# Shaping a minibinder against a fungal thioredoxin domain

The target is a thioredoxin domain-containing protein from Agaricomycetes.

Target sequence: MLGPVCVGSDLPIKVPVKEEAPDQEFKFETLTGKNVIIGVPGAFTGTCTRQIPGYVELYEKFKEKGVKDIYVVAVNDVFVMKAWKDSFGPNAAPLRFIADDKGAFTGALGLLFDASARLGSPRSKRHVLITQDTTVEQVIVEQVASELTVTAADKVLAFV

Starting minibinder sequence: LPRYKTPAFQQGARDYVERRFPNGPSDADIREWERYVAQAKSEDERRRYAFYLRVMRKKRRALQ

A model of the two together, with the target as the first chain:
């Protein structure tokens, strides 16, 4: 894919990511139905603390609108992503926390930015993708990665 | 309808348990969720956690 993801793009379905443990790899190639994919600059950052709880609280509303799964993706290792999920408590259980540990999934979307000064490496811009199967149908990107505006759960719920 | 009674919640909980515990939950997993139930801050929260725990116990019995 040349340039950033747009409406009509396919997800980078062959890029492996991790969930829960370093030996639990998967690819989005089998994704079906309507899904919400949230990209964030990094686990445990302040803005993410405000963003993710909204998706936890509104989870059933997303499901009632036909969303199959909600994914949270960051350029972090899987141990960090698991600890971060656990920090939200058991209400976050149904959300799927995904380690894009090499940044390859986010990079293939064209959504990396240079966060070296603050976070030590390239990281994901704050964004939300709404997909049908593996096809991107909505692309919502924060103009400033540290801000929480258009990617807040209540705003995204309106597009589902 | 209380959140714990909704089909959306219940299906999400079942999907989570199937994905997270493909070989069934351990004793430690069960104890962790028993703590969540015991420490819940509201009746709705307690019933939601109890639903997860019931699904986990059912899966473990099915695999024994």
């Amino acid at each position: 894919m040349l340039g950033p993801v747009c409406v009509g793009s396919d997800l980078p379905i062959k890029v492996p990511v991790k969930e829960e443990a370093p030996d639990q790899e998967f690819k989005f190639e089998t994704l079906t139905g309507k899904n919400v994919i949230i990209g964030v600059p990094g686990a445990f950052t302040g803005t993410c603390t405000r963003q993710i709880p909204g998706y936890v609280e509104l989870y059933e509303k997303f499901k009632e609108k036909g969303v199959k799964d909600i994914y949270v993706v960051a350029v972090n290792d899987v141990f960090v992503m698991k600890a971060w999920k656990d920090s939200f408590g058991p209400n976050a259980a149904p959300l799927r926390f995904i380690a894009d540990d090499k940044g390859a999934f986010t990079g293939a979307l064209g959504l990396l930015f240079d966060a070296s000064a603050r976070l030590g490496s390239p990281r994901s811009k704050r964004h939300v993708l709404i997909t049908q199967d593996t096809t991107v149908e909505q692309v919502i990107v924060e103009q400033v990665a540290s801000e929480l505006t258009v990617t807040a759960a209540d705003k995204v719920l309106a597009f589902v | 309808l209380p959140r714990y009674k909704t089909p959306a919640f219940q299906q999400g909980a079942r999907d989570y348990v199937e994905r997270r515990f493909p070989n069934g939950p351990s004793d430690a997993d069960i104890r962790e969720w028993e703590r969540y139930v015991a420490q819940a801050k509201s009746e709705d929260e307690r019933r939601r956690y109890a639903f997860y725990l019931r699904v986990m116990r059912k899966k473990r019995r099915a695999l024994q």

All complexes described here are computed models, and the binding outcomes drawn from them are predictions, not measurements.

## Helix 1 and the N-terminal loop

The starting binder serves as the first reference, the design against which a new one is compared. F9L changes Phe9 in its first helix, a residue that rests against target Glu60. The substitution is computed to be unfavorable. The variant cannot be placed reliably on the target, so its contacts are unknown. Leucine is still hydrophobic, but it may cover the glutamate side chain less well than a flat ring does.

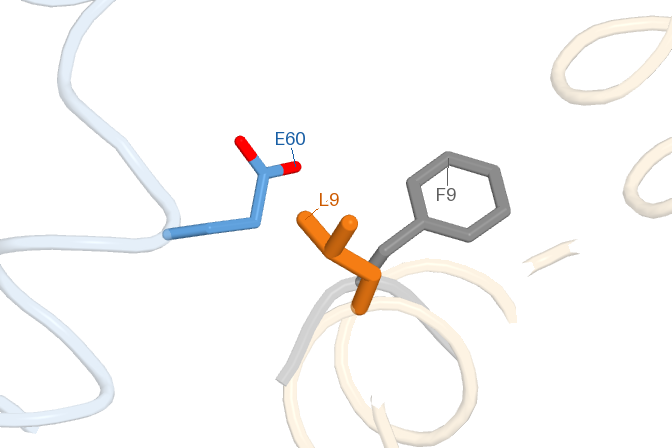
F9L laid onto the earlier design's pose, with the old side chain in gray, the new one in orange and target Glu60 in blue. Dashes in these pictures mark polar contacts in a single prediction; only those that persist from model to model count as bonds in the text.

Binder Arg3, in the N-terminal loop, forms salt bridges with target Glu57 and Glu60 and a hydrogen bond to the backbone of target Val56. Replacing it through R3W is computed to be strongly unfavorable, and no dependable binding arrangement emerges. Tryptophan offers bulk but no positive charge, which probably leaves this acidic patch without a suitable partner.

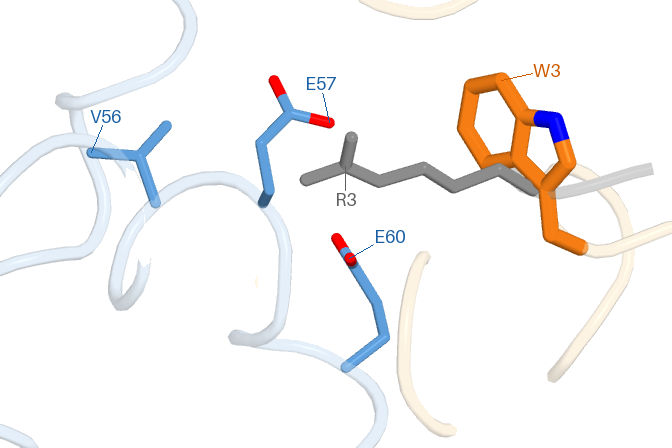
R3W overlaid on the earlier pose, with target Val56, Glu57 and Glu60.

Y16Q alters binder Tyr16, which lies against target Ala93 from helix 1. This design is computed to be unfavorable, and its position on the target is uncertain. A flexible, polar glutamine is likely a poorer cover for the alanine's methyl group than an aromatic ring.

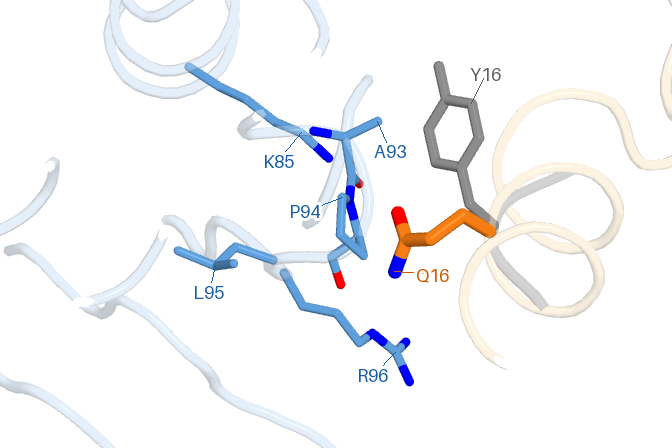
Y16Q overlaid on the earlier pose, with target Lys85, Ala93, Pro94, Leu95 and Arg96.

F9M returns to binder Phe9 and its contact with target Glu60. The computed effect is unfavorable. The model does not settle on a complex, but the outcome suggests that a flexible nonpolar chain, however well it can adapt to a surface, does not stand in for the ring.

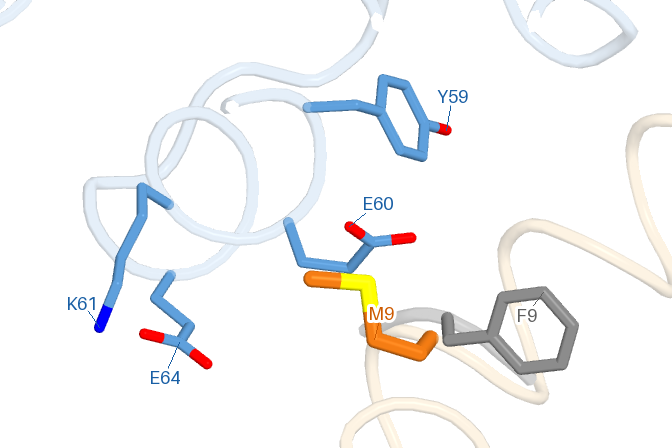
F9M overlaid on the earlier pose, with target Tyr59, Glu60, Lys61 and Glu64.

With F9H, histidine takes the place of the same phenylalanine beside target Glu60. This too is computed to be unfavorable, with no trustworthy placement of the binder. Histidine is aromatic but smaller and more polar. Together with leucine and methionine, it suggests that position 9 benefits from a side chain that is both flat and hydrophobic.

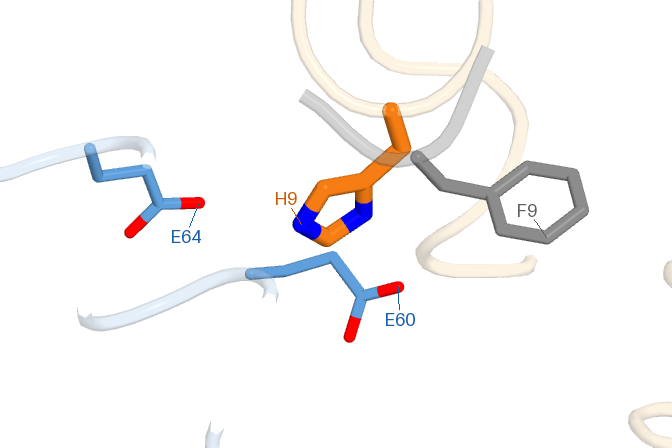
F9H overlaid on the earlier pose, with target Glu60 and Glu64.

Further along helix 1, binder Arg20 forms a salt bridge with target Glu20 while sitting near the positive charge of target Lys82. R20D reverses its charge and is computed to be strongly unfavorable, so the starting binder remains the reference. The new contacts cannot be read with confidence. Aspartate could in principle pair with the lysine, but repulsion from target Glu20 probably outweighs any such gain.

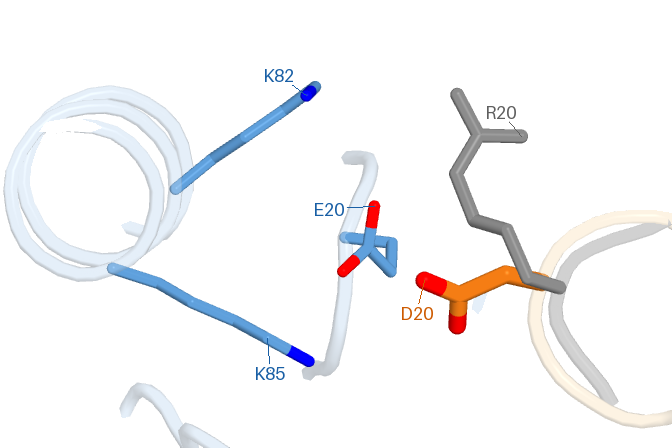
R20D overlaid on the earlier pose, with target Glu20, Lys82 and Lys85.

## The loop between helices 2 and 3

S42T adds a methyl group to binder Ser42, a loop residue with no consistent contact to the target. The substitution is computed to be favorable, and this design becomes the reference. Thr42 makes no lasting contact either, so the interface does not explain the gain. One possibility is that its branched side chain steadies the loop.

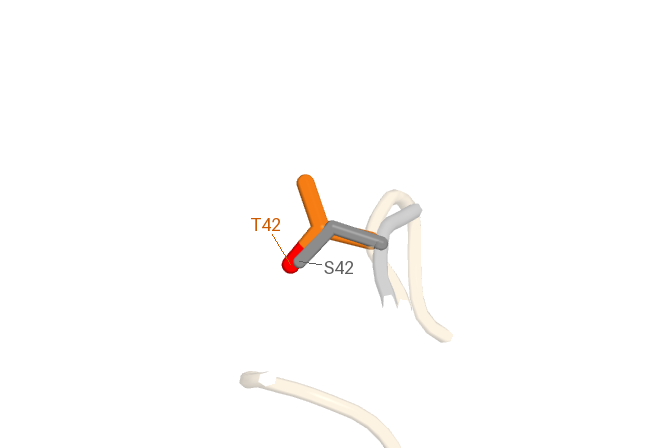
S42T, with no target residue near enough to be drawn.

## The contact faces of helices 1 and 2

On the binder carrying Thr42, R20K exchanges the arginine that pairs with target Glu20, near target Lys82, for lysine. The result is computed to be strongly favorable, and the reference now carries S42T+R20K. Lys20 keeps both the salt bridge and the like-charged neighbor, while binder Arg19 comes close to target Lys85, hardly a benefit in itself. These contacts leave the large gain unexplained, though lysine's compact charged tip may fit this mixed-charge site more easily.

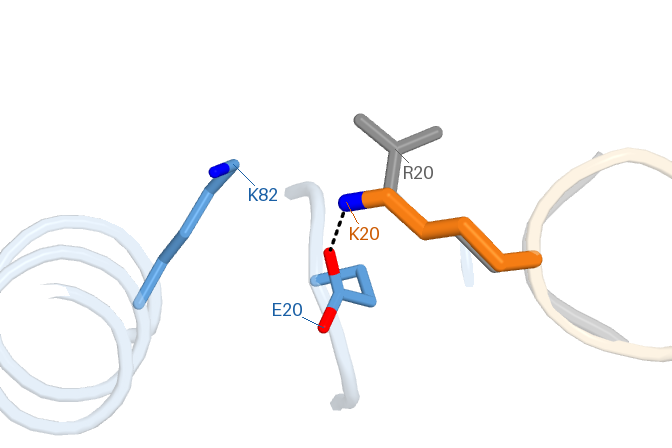
R20K with target Glu20 and Lys82.

In this reference, Ala8 of binder helix 1 is tucked against target Glu60 and Lys63. A8D puts a carboxylate there and is computed to be strongly unfavorable. No well-defined complex results. Aspartate takes more room than alanine and brings a negative charge toward Glu60, and either effect could override an attraction to Lys63.

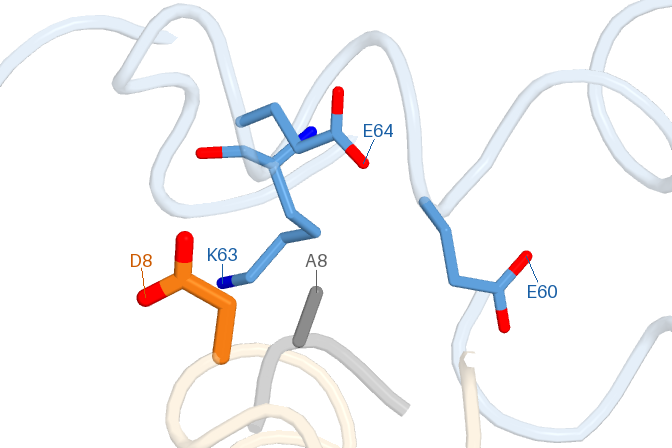
A8D with target Glu60, Lys63 and Glu64.

Y16H swaps the ring of binder Tyr16, still resting on target Ala93, for an imidazole. The computed outcome is strongly unfavorable, and the binding geometry is left in doubt. Since glutamine also loses ground here, the position seems to need the size and nonpolar surface of the tyrosine ring, beyond aromaticity or hydrogen bonding alone.

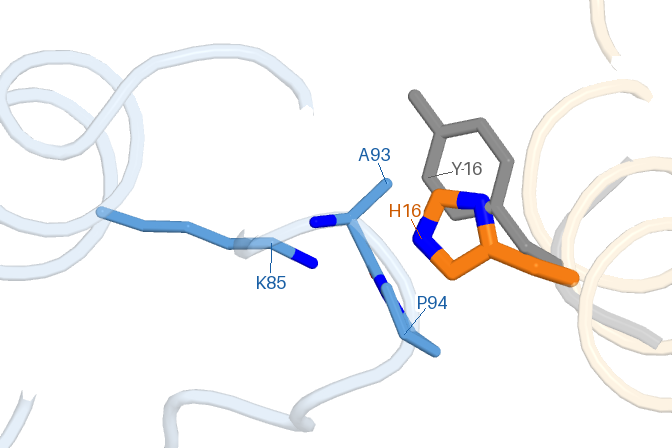
Y16H overlaid on the earlier pose, with target Lys85, Ala93 and Pro94.

In helix 2, binder Tyr36 leans on target Pro90. Y36F removes only its hydroxyl group. The design is computed to be strongly unfavorable, although Phe36 still touches the proline. The contacts give no reason for the loss. The hydroxyl may help by interacting with water or by supporting the binder's own fold.

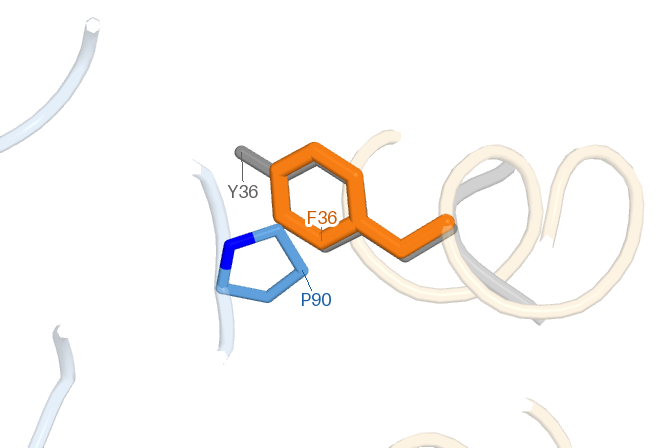
Y36F with target Pro90.

R19Q neutralizes binder Arg19 in helix 1. In the current reference, this arginine forms a salt bridge with target Glu19, lies near target Lys85 and presses against target Arg96 despite their shared charge. The substitution is computed to be strongly unfavorable, and the binder's placement becomes unreliable. Any relief of repulsion appears to be worth less than the arginine's own interactions.

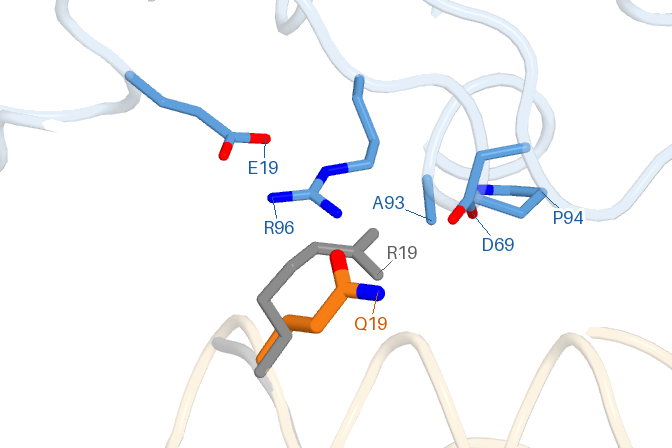
R19Q overlaid on the earlier pose, with target Glu19, Asp69, Ala93, Pro94 and Arg96.

Y36Q replaces binder Tyr36, the ring on target Pro90, with an amide side chain. It is computed to be strongly unfavorable. Gln36 also stays in touch with the proline, so contact alone is not enough. Phenylalanine keeps the ring and glutamine keeps a polar end, yet both fall well short, suggesting that tyrosine is useful for combining them.

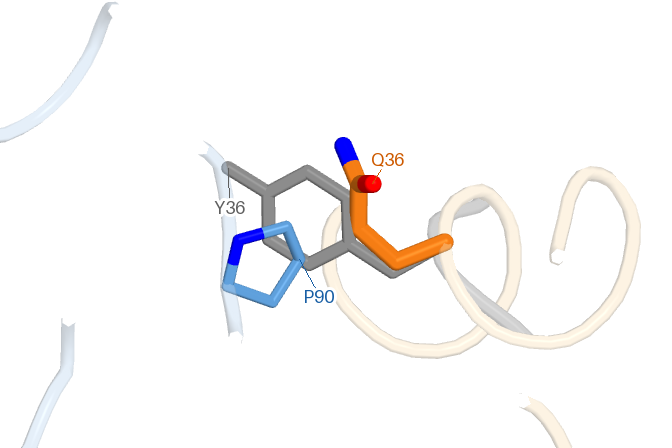
Y36Q with target Pro90.

One turn earlier in helix 2, binder Trp33 spans target Pro90 and Ala93. W33F gives it a smaller aromatic side chain, a change computed to be strongly unfavorable. The model offers no firm view of how this variant sits. A single ring may be too small to cover this stretch of target loop, and it also lacks the indole's hydrogen bond donor.

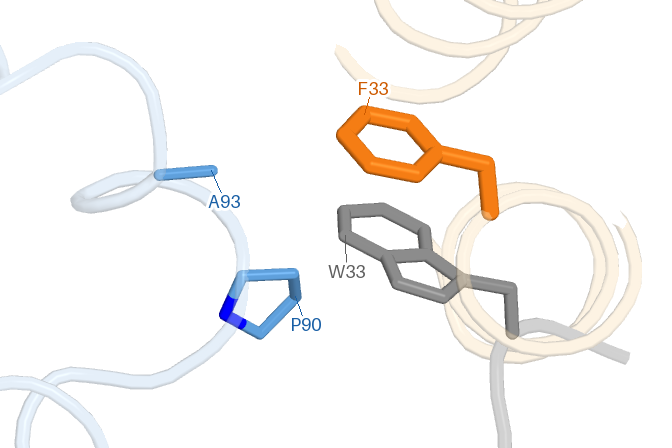
W33F with target Pro90 and Ala93.

A8L enlarges binder Ala8, next to target Glu60 and Lys63, without adding charge. Here the computed effect is strongly unfavorable, and the bound arrangement is unresolved. Because an acidic and a nonpolar replacement both fare badly, limited space is the simplest shared explanation.

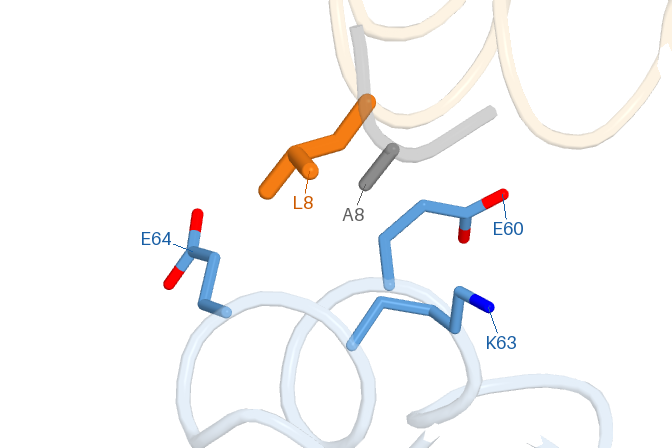
A8L with target Glu60, Lys63 and Glu64.

## Helix 3 and target Asn91

Binder Glu45, in helix 3, forms a hydrogen bond with target Asn91 in the reference. E45D shortens it by one methylene group and is computed to be favorable, making S42T+R20K+E45D the reference. Asp45 retains the bond to Asn91, and elsewhere binder Arg3 gains a hydrogen bond to the backbone of target Glu57. The shorter side chain may give up less freedom on binding, or let the binder seat itself a little differently.

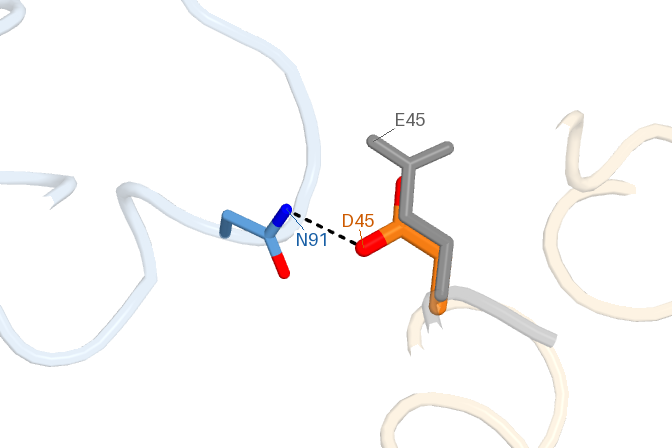
E45D with target Asn91.

## The basic residues of helix 1

R19K keeps the charge of binder Arg19, which now lies against target Arg96 without the earlier salt bridge to target Glu19. This design is computed to be strongly unfavorable and yields no convincing complex. As neither lysine nor glutamine serves, the guanidinium group itself probably matters. Such flat groups can stack on one another even though both are positive.

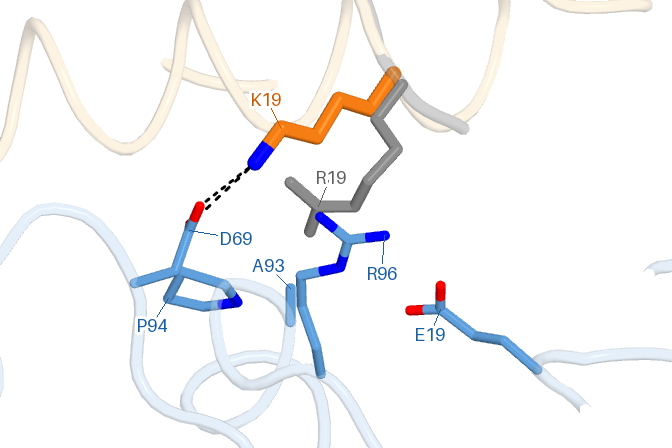
R19K with target Glu19, Asp69, Ala93, Pro94 and Arg96.

K20R restores the original arginine where binder Lys20 pairs with target Glu20, close to target Lys82. The reversal is computed to be unfavorable, so lysine stays. Arg20 shows the same salt bridge and the same neighbor, and again the contacts do not separate the two. The preference for lysine, perhaps a matter of fit, holds with Asp45 present as well.

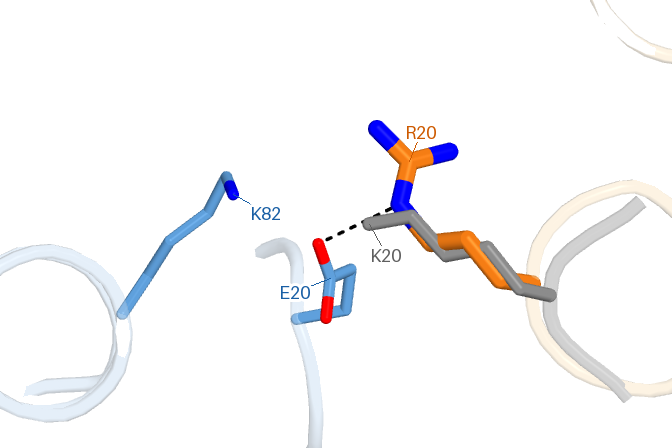
K20R with target Glu20 and Lys82.

## The whole interface

The best design carries S42T+R20K+E45D. Relative to the starting binder it is computed to be strongly favorable, and its interface is modeled with confidence.

Final sequence: LPRYKTPAFQQGARDYVERKFPNGPSDADIREWERYVAQAKTEDDRRRYAFYLRVMRKKRRALQ

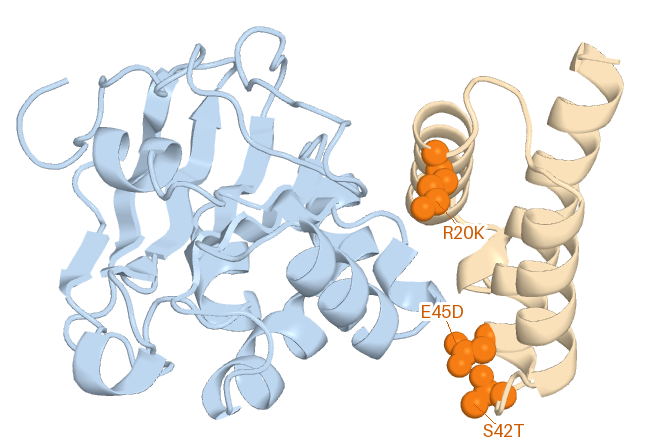
The final complex, with the target in pale blue, the binder in pale orange and the side chains changed by S42T+R20K+E45D as orange spheres.

At the target helix bearing Glu57 and Glu60, the predictions favor a binder with arginine at position 3 to pair with the acids, a small alanine at 8 and a hydrophobic phenylalanine ring at 9. Over the target loop from Pro90 to Ala93, they favor large aromatic residues: binder Tyr16, Trp33 and Tyr36, the last with its hydroxyl intact. Binder Tyr49 and Tyr52 also cover this loop, and binder Arg48 reaches target Asn91 and Glu60, but no substitution tests these three.

Among the other charged contacts, predicted binding is best with arginine at binder position 19 against target Arg96, lysine at 20 opposite target Glu20, and aspartate at 45 beside target Asn91. Threonine is preferred to serine at binder position 42, without an evident contact.

The predictions argue against removing the positive charges at binder positions 3, 19 and 20, enlarging Ala8, or trimming the aromatic side chains. Every computed gain comes from a conservative substitution, but similar residues are not interchangeable: the same exchange of arginine for lysine is strongly favored at position 20 and strongly disfavored at position 19.